Biochemist: The target is the DNA repair protein RecO: MAGSYKARGIVLHTVKYGESSLVAYLFTDVGGRQTYMIQGVRSSRGRGNKAALFQPMFLLEFEGVEQPHAEMHRMKEVRNLVPLSSVPFDVRKSTVSLFMAEVLYRLIREVEANEPLFDFLCSAVQQLDRMEQGVANFHLWFLVRLSAYLGFYPGNEYRDGGWFDIRSGLFCDAMPQHRTCMGPASARLLGGLMEREAAELDSLRLGRGERLEFMEAMLIFFGYHFDAIHSVQSLRILREVFC

The starting minibinder is: MKKYKRLIKEMADELNLDSDGLFDNKGKAKRFYKRALRLLEKRDDFEGRIQYKILKFFKSEIF

Computed backbone of the complex, before any changes:
Amino acid sequence: MAGSYKARGIVLHTVKYGESSLVAYLFTDVGGRQTYMIQGVRSSRGRGNKAALFQPMFLLEFEGVEQPHAEMHRMKEVRNLVPLSSVPFDVRKSTVSLFMAEVLYRLIREVEANEPLFDFLCSAVQQLDRMEQGVANFHLWFLVRLSAYLGFYPGNEYRDGGWFDIRSGLFCDAMPQHRTCMGPASARLLGGLMEREAAELDSLRLGRGERLEFMEAMLIFFGYHFDAIHSVQSLRILREVFC
Amino acid sequence: MKKYKRLIKEMADELNLDSDGLFDNKGKAKRFYKRALRLLEKRDDFEGRIQYKILKFFKSEIF
């Protein structure tokens, strides 16, 4: 007997299946990471309306259908929870949203509900959708904030002239002996991102190389906790768009 | 726009497509985007999805 449930979800990834179907990977409010078979969504007869719902970071509400002995669920009554009016039509925002989706797809594997993370992700993508300025800094802010929900947010506060020890996750006054660290410029940026909301990102005045240097340091920081961050391939293109 | 030009040429190389005249010959550009988008449309990976979005956006800005 199939069981059904109401859910909200964030689209992370889709893979074509057969001639007209998709396998969709979502992060859901009720069950964390879930996989869905979406039948008939790519057919020319369907006008593509349903397929357009399954874009990276799209926010959906739907009825999930669980079947005995099947890992993939099915969906009914799928629609936008909150439509994204800018993200799919702005090349910079689309690049960021694909990066966000890939990070989540590769790092978030738990099938348990995580309401704080779900609420953060919904808020984050809606903030990206509304932004007019500061988009170039959003992916950096996203990683800093995401670290809190993944359990390794920096453990203290930035002090002027300080460094950040990537191994300990703490700001410090001098370069650590082990040298896995952010220098003063990147540590200052980390502190600045920690104290800002997304709407304040346009106040960051970053030079051409500062974003790149910080991003590389953040990847090392994330890598201490999630080796899968090194598999995020959208980073190459993200660097070209914003650096 | 200059950083996008370099990125698009890198994509052309990766797709094994001719990029000569891509930014100053509309006929060559049209053929490039048509071929590139068809190749990328078949991809399910994140990099291919981003490349598709970028090229589709630039095609619409030119044509």

Structural biologist: All the structures here are computer models, and the effects on binding are predicted from them rather than measured.

Biochemist: What does the binder replacement R49K do?

Structural biologist: It is predicted to improve binding. In helix 3, R49 hydrogen-bonds to the target's T14 and rests against L98, but lies near the positive K16. Lysine keeps the T14 and L98 contacts, adds a hydrogen bond to H13 and no longer crowds K16, which may explain the gain. This becomes the reference, the design to beat.

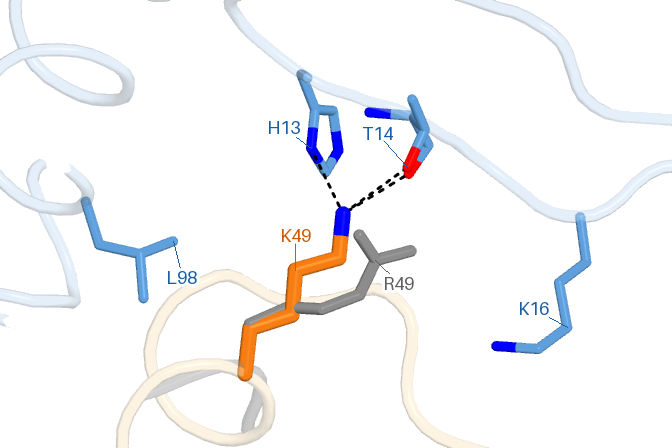
R49K, with the old side chain in gray, the new in orange, and target residues H13, T14, K16 and L98 in blue. These views use one predicted model apiece and draw its polar contacts as dashes; a bond that most other predictions lack is treated as absent in the text.

Biochemist: And D45K, in the loop before helix 3?

Structural biologist: It scores far below the reference. D45 only grazes the target's Q233, yet with lysine the binder has no reliable placement. That faint contact doesn't explain the loss; perhaps aspartate stabilizes the start of the helix.

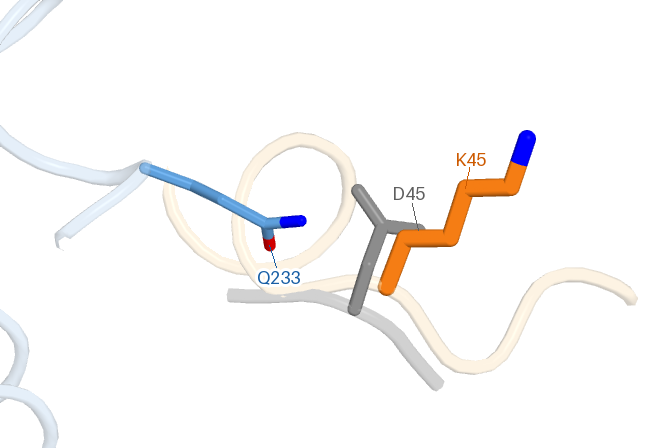
D45K near target Q233, with the variant laid onto the earlier design's pose.

Biochemist: What about F58L, in helix 3?

Structural biologist: It scores level with the reference and isn't kept. Neither side chain touches the target consistently, though the binder's K3 loses a hydrogen bond to the backbone of target V241.

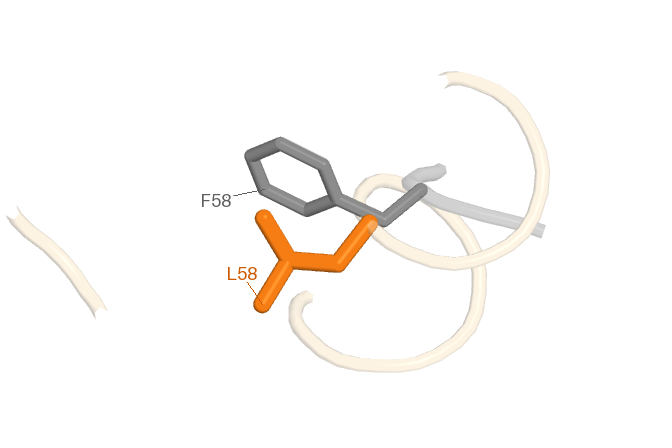
F58L, with no target residue close enough to draw.

Biochemist: And R38K, in helix 2?

Structural biologist: Predicted binding is essentially unchanged, so R38 stays. The positive charge is preserved, and neither residue makes lasting contact with RecO.

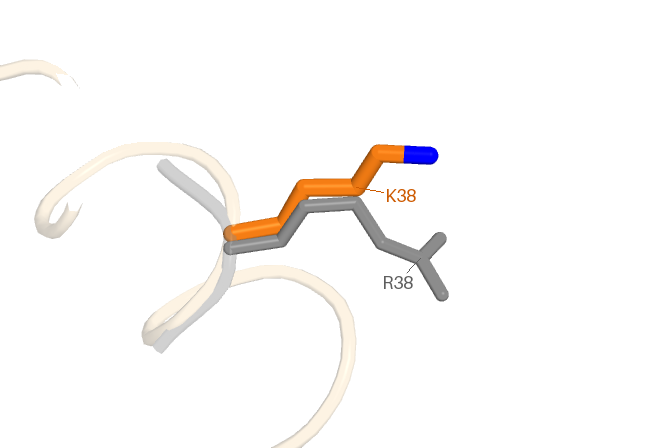
R38K, with no target residue within drawing range.

Biochemist: The next round pairs Y4K with K49Y. How does it fare?

Structural biologist: It is expected to be a much weaker binder. Y4, in the opening loop, lies against the target's V91 and V241, while K49 hydrogen-bonds to H13 and T14. The variant has no dependable docking position, and either replacement could be responsible.

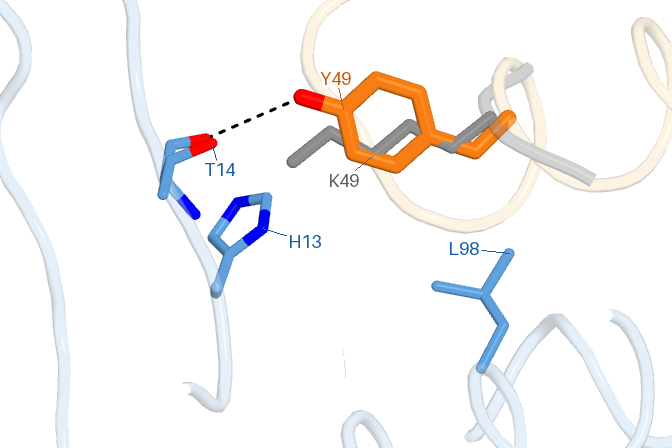
K49Y beside target H13, T14 and L98.

Biochemist: What about F46S with E47D, both in helix 3?

Structural biologist: Together they are expected to reduce affinity sharply. F46 nestles against the target's H13, A101, E102 and Y105, and E47 forms a salt bridge with R236. Serine removes the ring and aspartate shortens the acid's reach. No convincing complex emerges, and the two effects can't be separated.

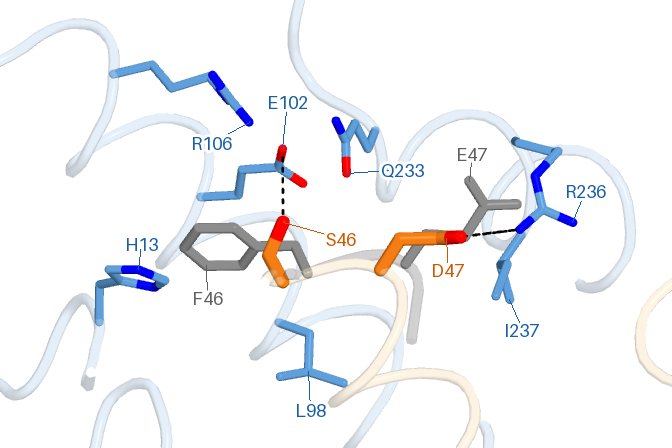
F46S and E47D among target H13, L98, E102, R106, Q233, R236 and I237.

Biochemist: And F46N alone?

Structural biologist: It is predicted to bind far worse, again without a trustworthy pose. With only this position changed, the likely explanation is that a small polar amide can't cover the target surface the phenyl ring occupies.

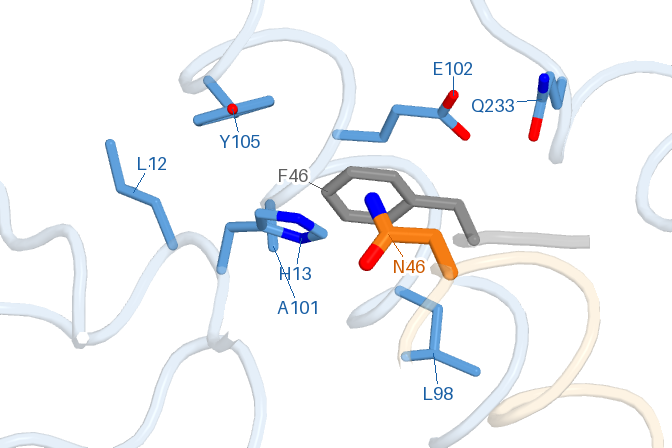
F46N with target L12, H13, L98, A101, E102, Y105 and Q233.

Biochemist: What happens with F57I, farther along helix 3?

Structural biologist: This one is expected to enhance affinity. Phenylalanine touches only the target's V91, whereas isoleucine also meets F89 and D90 in the adjoining loop, and the binder's F58 now reaches V91. The compact, branched side chain seems to fit more snugly, although the binder's R6 loses its salt bridge to target E240. This is the new reference.

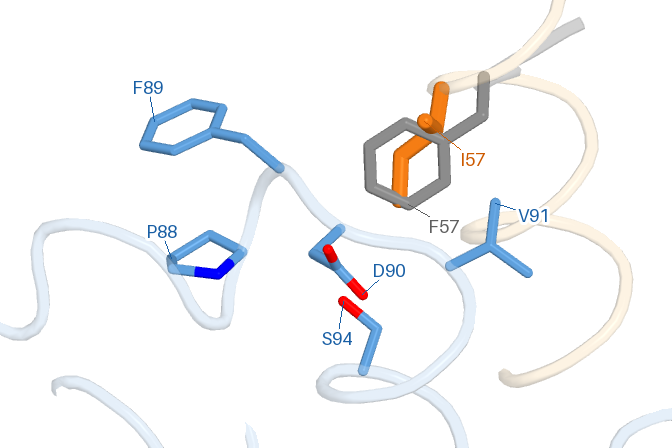
F57I against target P88, F89, D90, V91 and S94.

Biochemist: And K53Q, in the same helix?

Structural biologist: It is predicted to impair binding. K53 hydrogen-bonds to the target's Q55 and the backbone of P88. Glutamine instead bonds to S94, T95 and the V91 backbone and leans on L98 and I237, while the binder's E14 loses its salt bridge to target R236. The new contacts apparently don't make up for the old, so K53 stays.

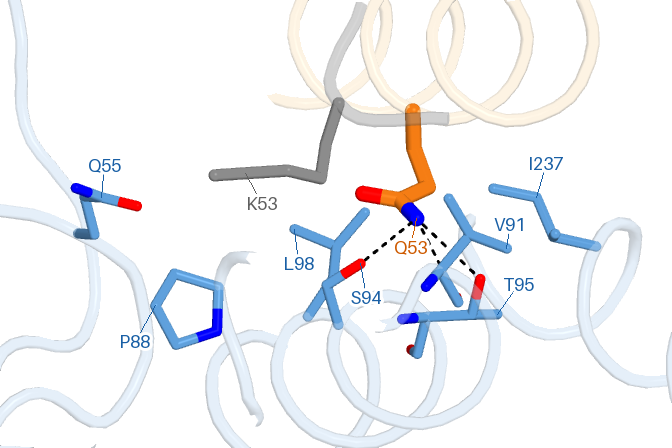
K53Q with target Q55, P88, V91, S94, T95, L98 and I237.

Biochemist: How about F46H together with K53F?

Structural biologist: The pair scores far below the reference. Histidine still meets the target's H13, E102 and Y105, but is more polar. F53 settles against S94, T95, L98 and I237, giving up lysine's hydrogen bonds. The binder's E14 and D44 also lose their salt bridges to target R236 and K16. Neither replacement can be blamed alone.

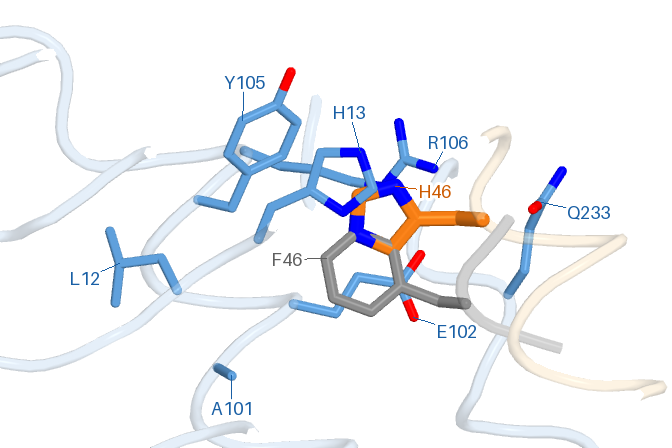
F46H beside target L12, H13, A101, E102, Y105, R106 and Q233.

Biochemist: What does N16G do, in the loop after helix 1?

Structural biologist: It is expected to weaken binding greatly. Neither residue has a persistent target contact, so the cause is unclear. Glycine may loosen the loop and shift the binder, whose K53 and I54 lose touch with target Q55 and V91, respectively.

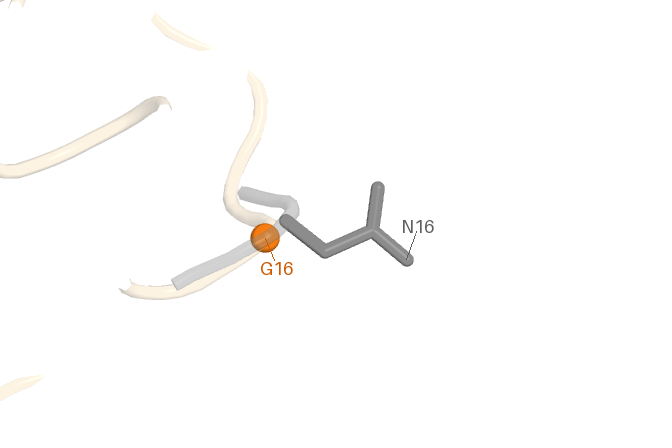
N16G, with the old binder laid onto the new pose and no target residue near enough to draw.

Biochemist: And E41M, in helix 2?

Structural biologist: That variant is predicted to bind much worse. The backbone hydrogen bond to the target's K16 survives, so it can't account for the drop. Losing an acid near positive target residues might matter, and the binder's Y4 and I54 both come away from target V91.

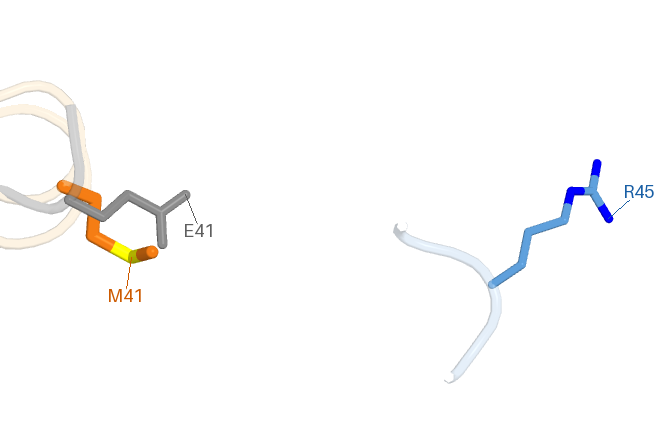
E41M with target R45.

Biochemist: What about E14D, in helix 1?

Structural biologist: It scores about the same as the reference and isn't adopted. The shorter acid still forms the salt bridge with target R236, suggesting that either length serves.

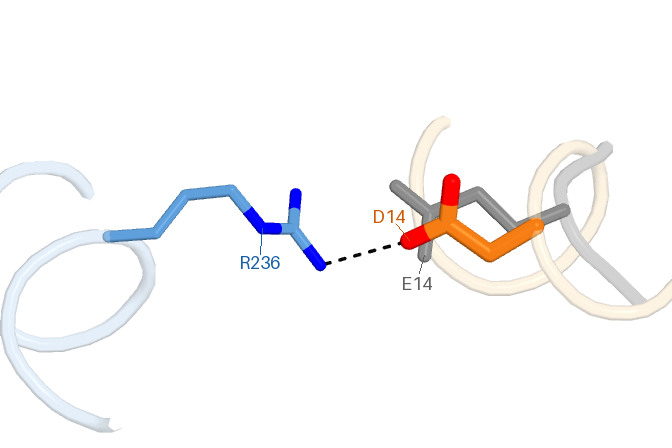
E14D beside target R236.

Biochemist: And E10V, a turn earlier?

Structural biologist: A large loss of affinity is predicted. E10 sits near the target's similarly negative E240. Valine removes that repulsion but hardly reaches E240 or R236, and the binder's I54 and F58 leave target V91. A short hydrophobic group probably suits this charged patch poorly.

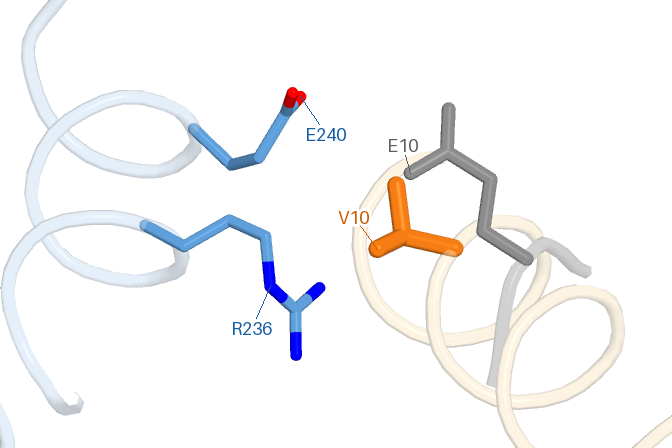
E10V near target R236 and E240.

Biochemist: What comes of combining E10K and F58L?

Structural biologist: The combination is expected to be a stronger binder and becomes the reference. K10 turns repulsion from the target's E240 into a salt bridge, despite lying near the positive R236. L58 keeps contact with target V91, and the binder's Q51 now meets target I237. The charge reversal is a plausible cause, but it isn't isolated: the earlier F58L round used a design in which position 58 had no consistent contact.

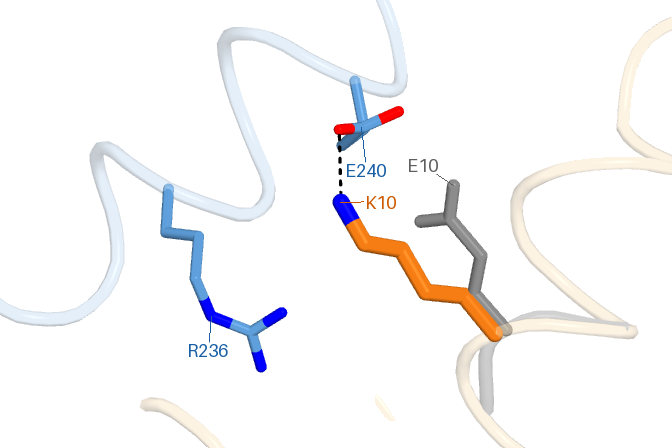
E10K with target R236 and E240.

Biochemist: How does I50A fare, in helix 3?

Structural biologist: Predicted affinity hardly moves, and I50 is retained. Alanine loses the target's T95 but still touches L98 and I237, while the binder's F46 picks up L98, perhaps compensating for the lost bulk.

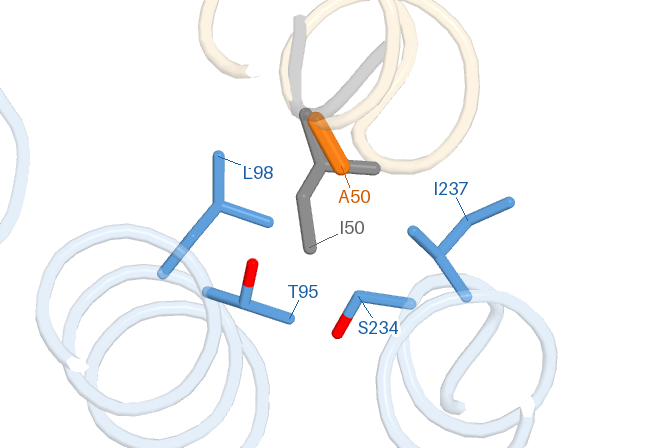
I50A among target T95, L98, S234 and I237.

Biochemist: And K10R?

Structural biologist: It scores on a par with the reference, so lysine stays. Arginine keeps the salt bridge to target E240, also lies against it, and remains near R236. Either long, positive side chain seems suitable.

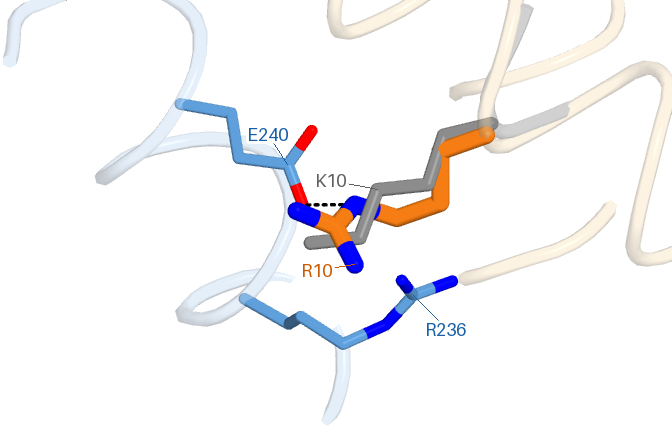
K10R beside target R236 and E240.

Biochemist: Which design comes out best overall?

Structural biologist: The one carrying E10K, R49K, F57I and F58L. It is predicted to bind far better than the starting design, with a confidently modelled interface. Its sequence is: MKKYKRLIKKMADELNLDSDGLFDNKGKAKRFYKRALRLLEKRDDFEGKIQYKILKILKSEIF

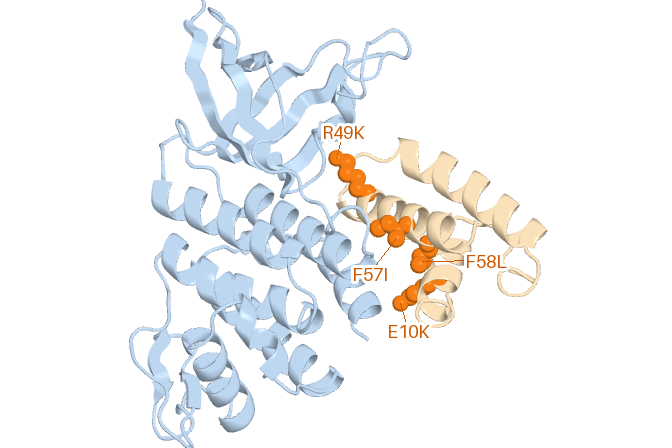
The whole final complex, with the target pale blue, the binder pale orange and side chains differing from the start as orange spheres.

Biochemist: So what does this target want from a binder?

Structural biologist: The predictions favor hydrophobic contacts along helix 3, flanked by well-placed charges. Phenylalanine at binder position 46 covers the target's H13, A101, E102 and Y105. Isoleucine at 57 fits against target F89, D90 and V91, with the binder's Y4, I54 and L58 also gathered around V91. Position 50, facing target L98 and I237, accepts isoleucine or alanine.

Lysine is favored at binder position 49, bonding to target H13 and T14, and at 53, reaching target Q55 and the P88 backbone. The binder's acids at 14 and 47 pair with target R236, and its D44 with target K16. Lysine or arginine at binder position 10 complements target E240.

The predictions argue against a small polar residue at binder position 46, valine at 10 and glutamine at 53. They also favor leaving the binder's N16, E41 and D45 in place: their side chains show little direct contact, yet the replacement tried at each is predicted to impair binding severely.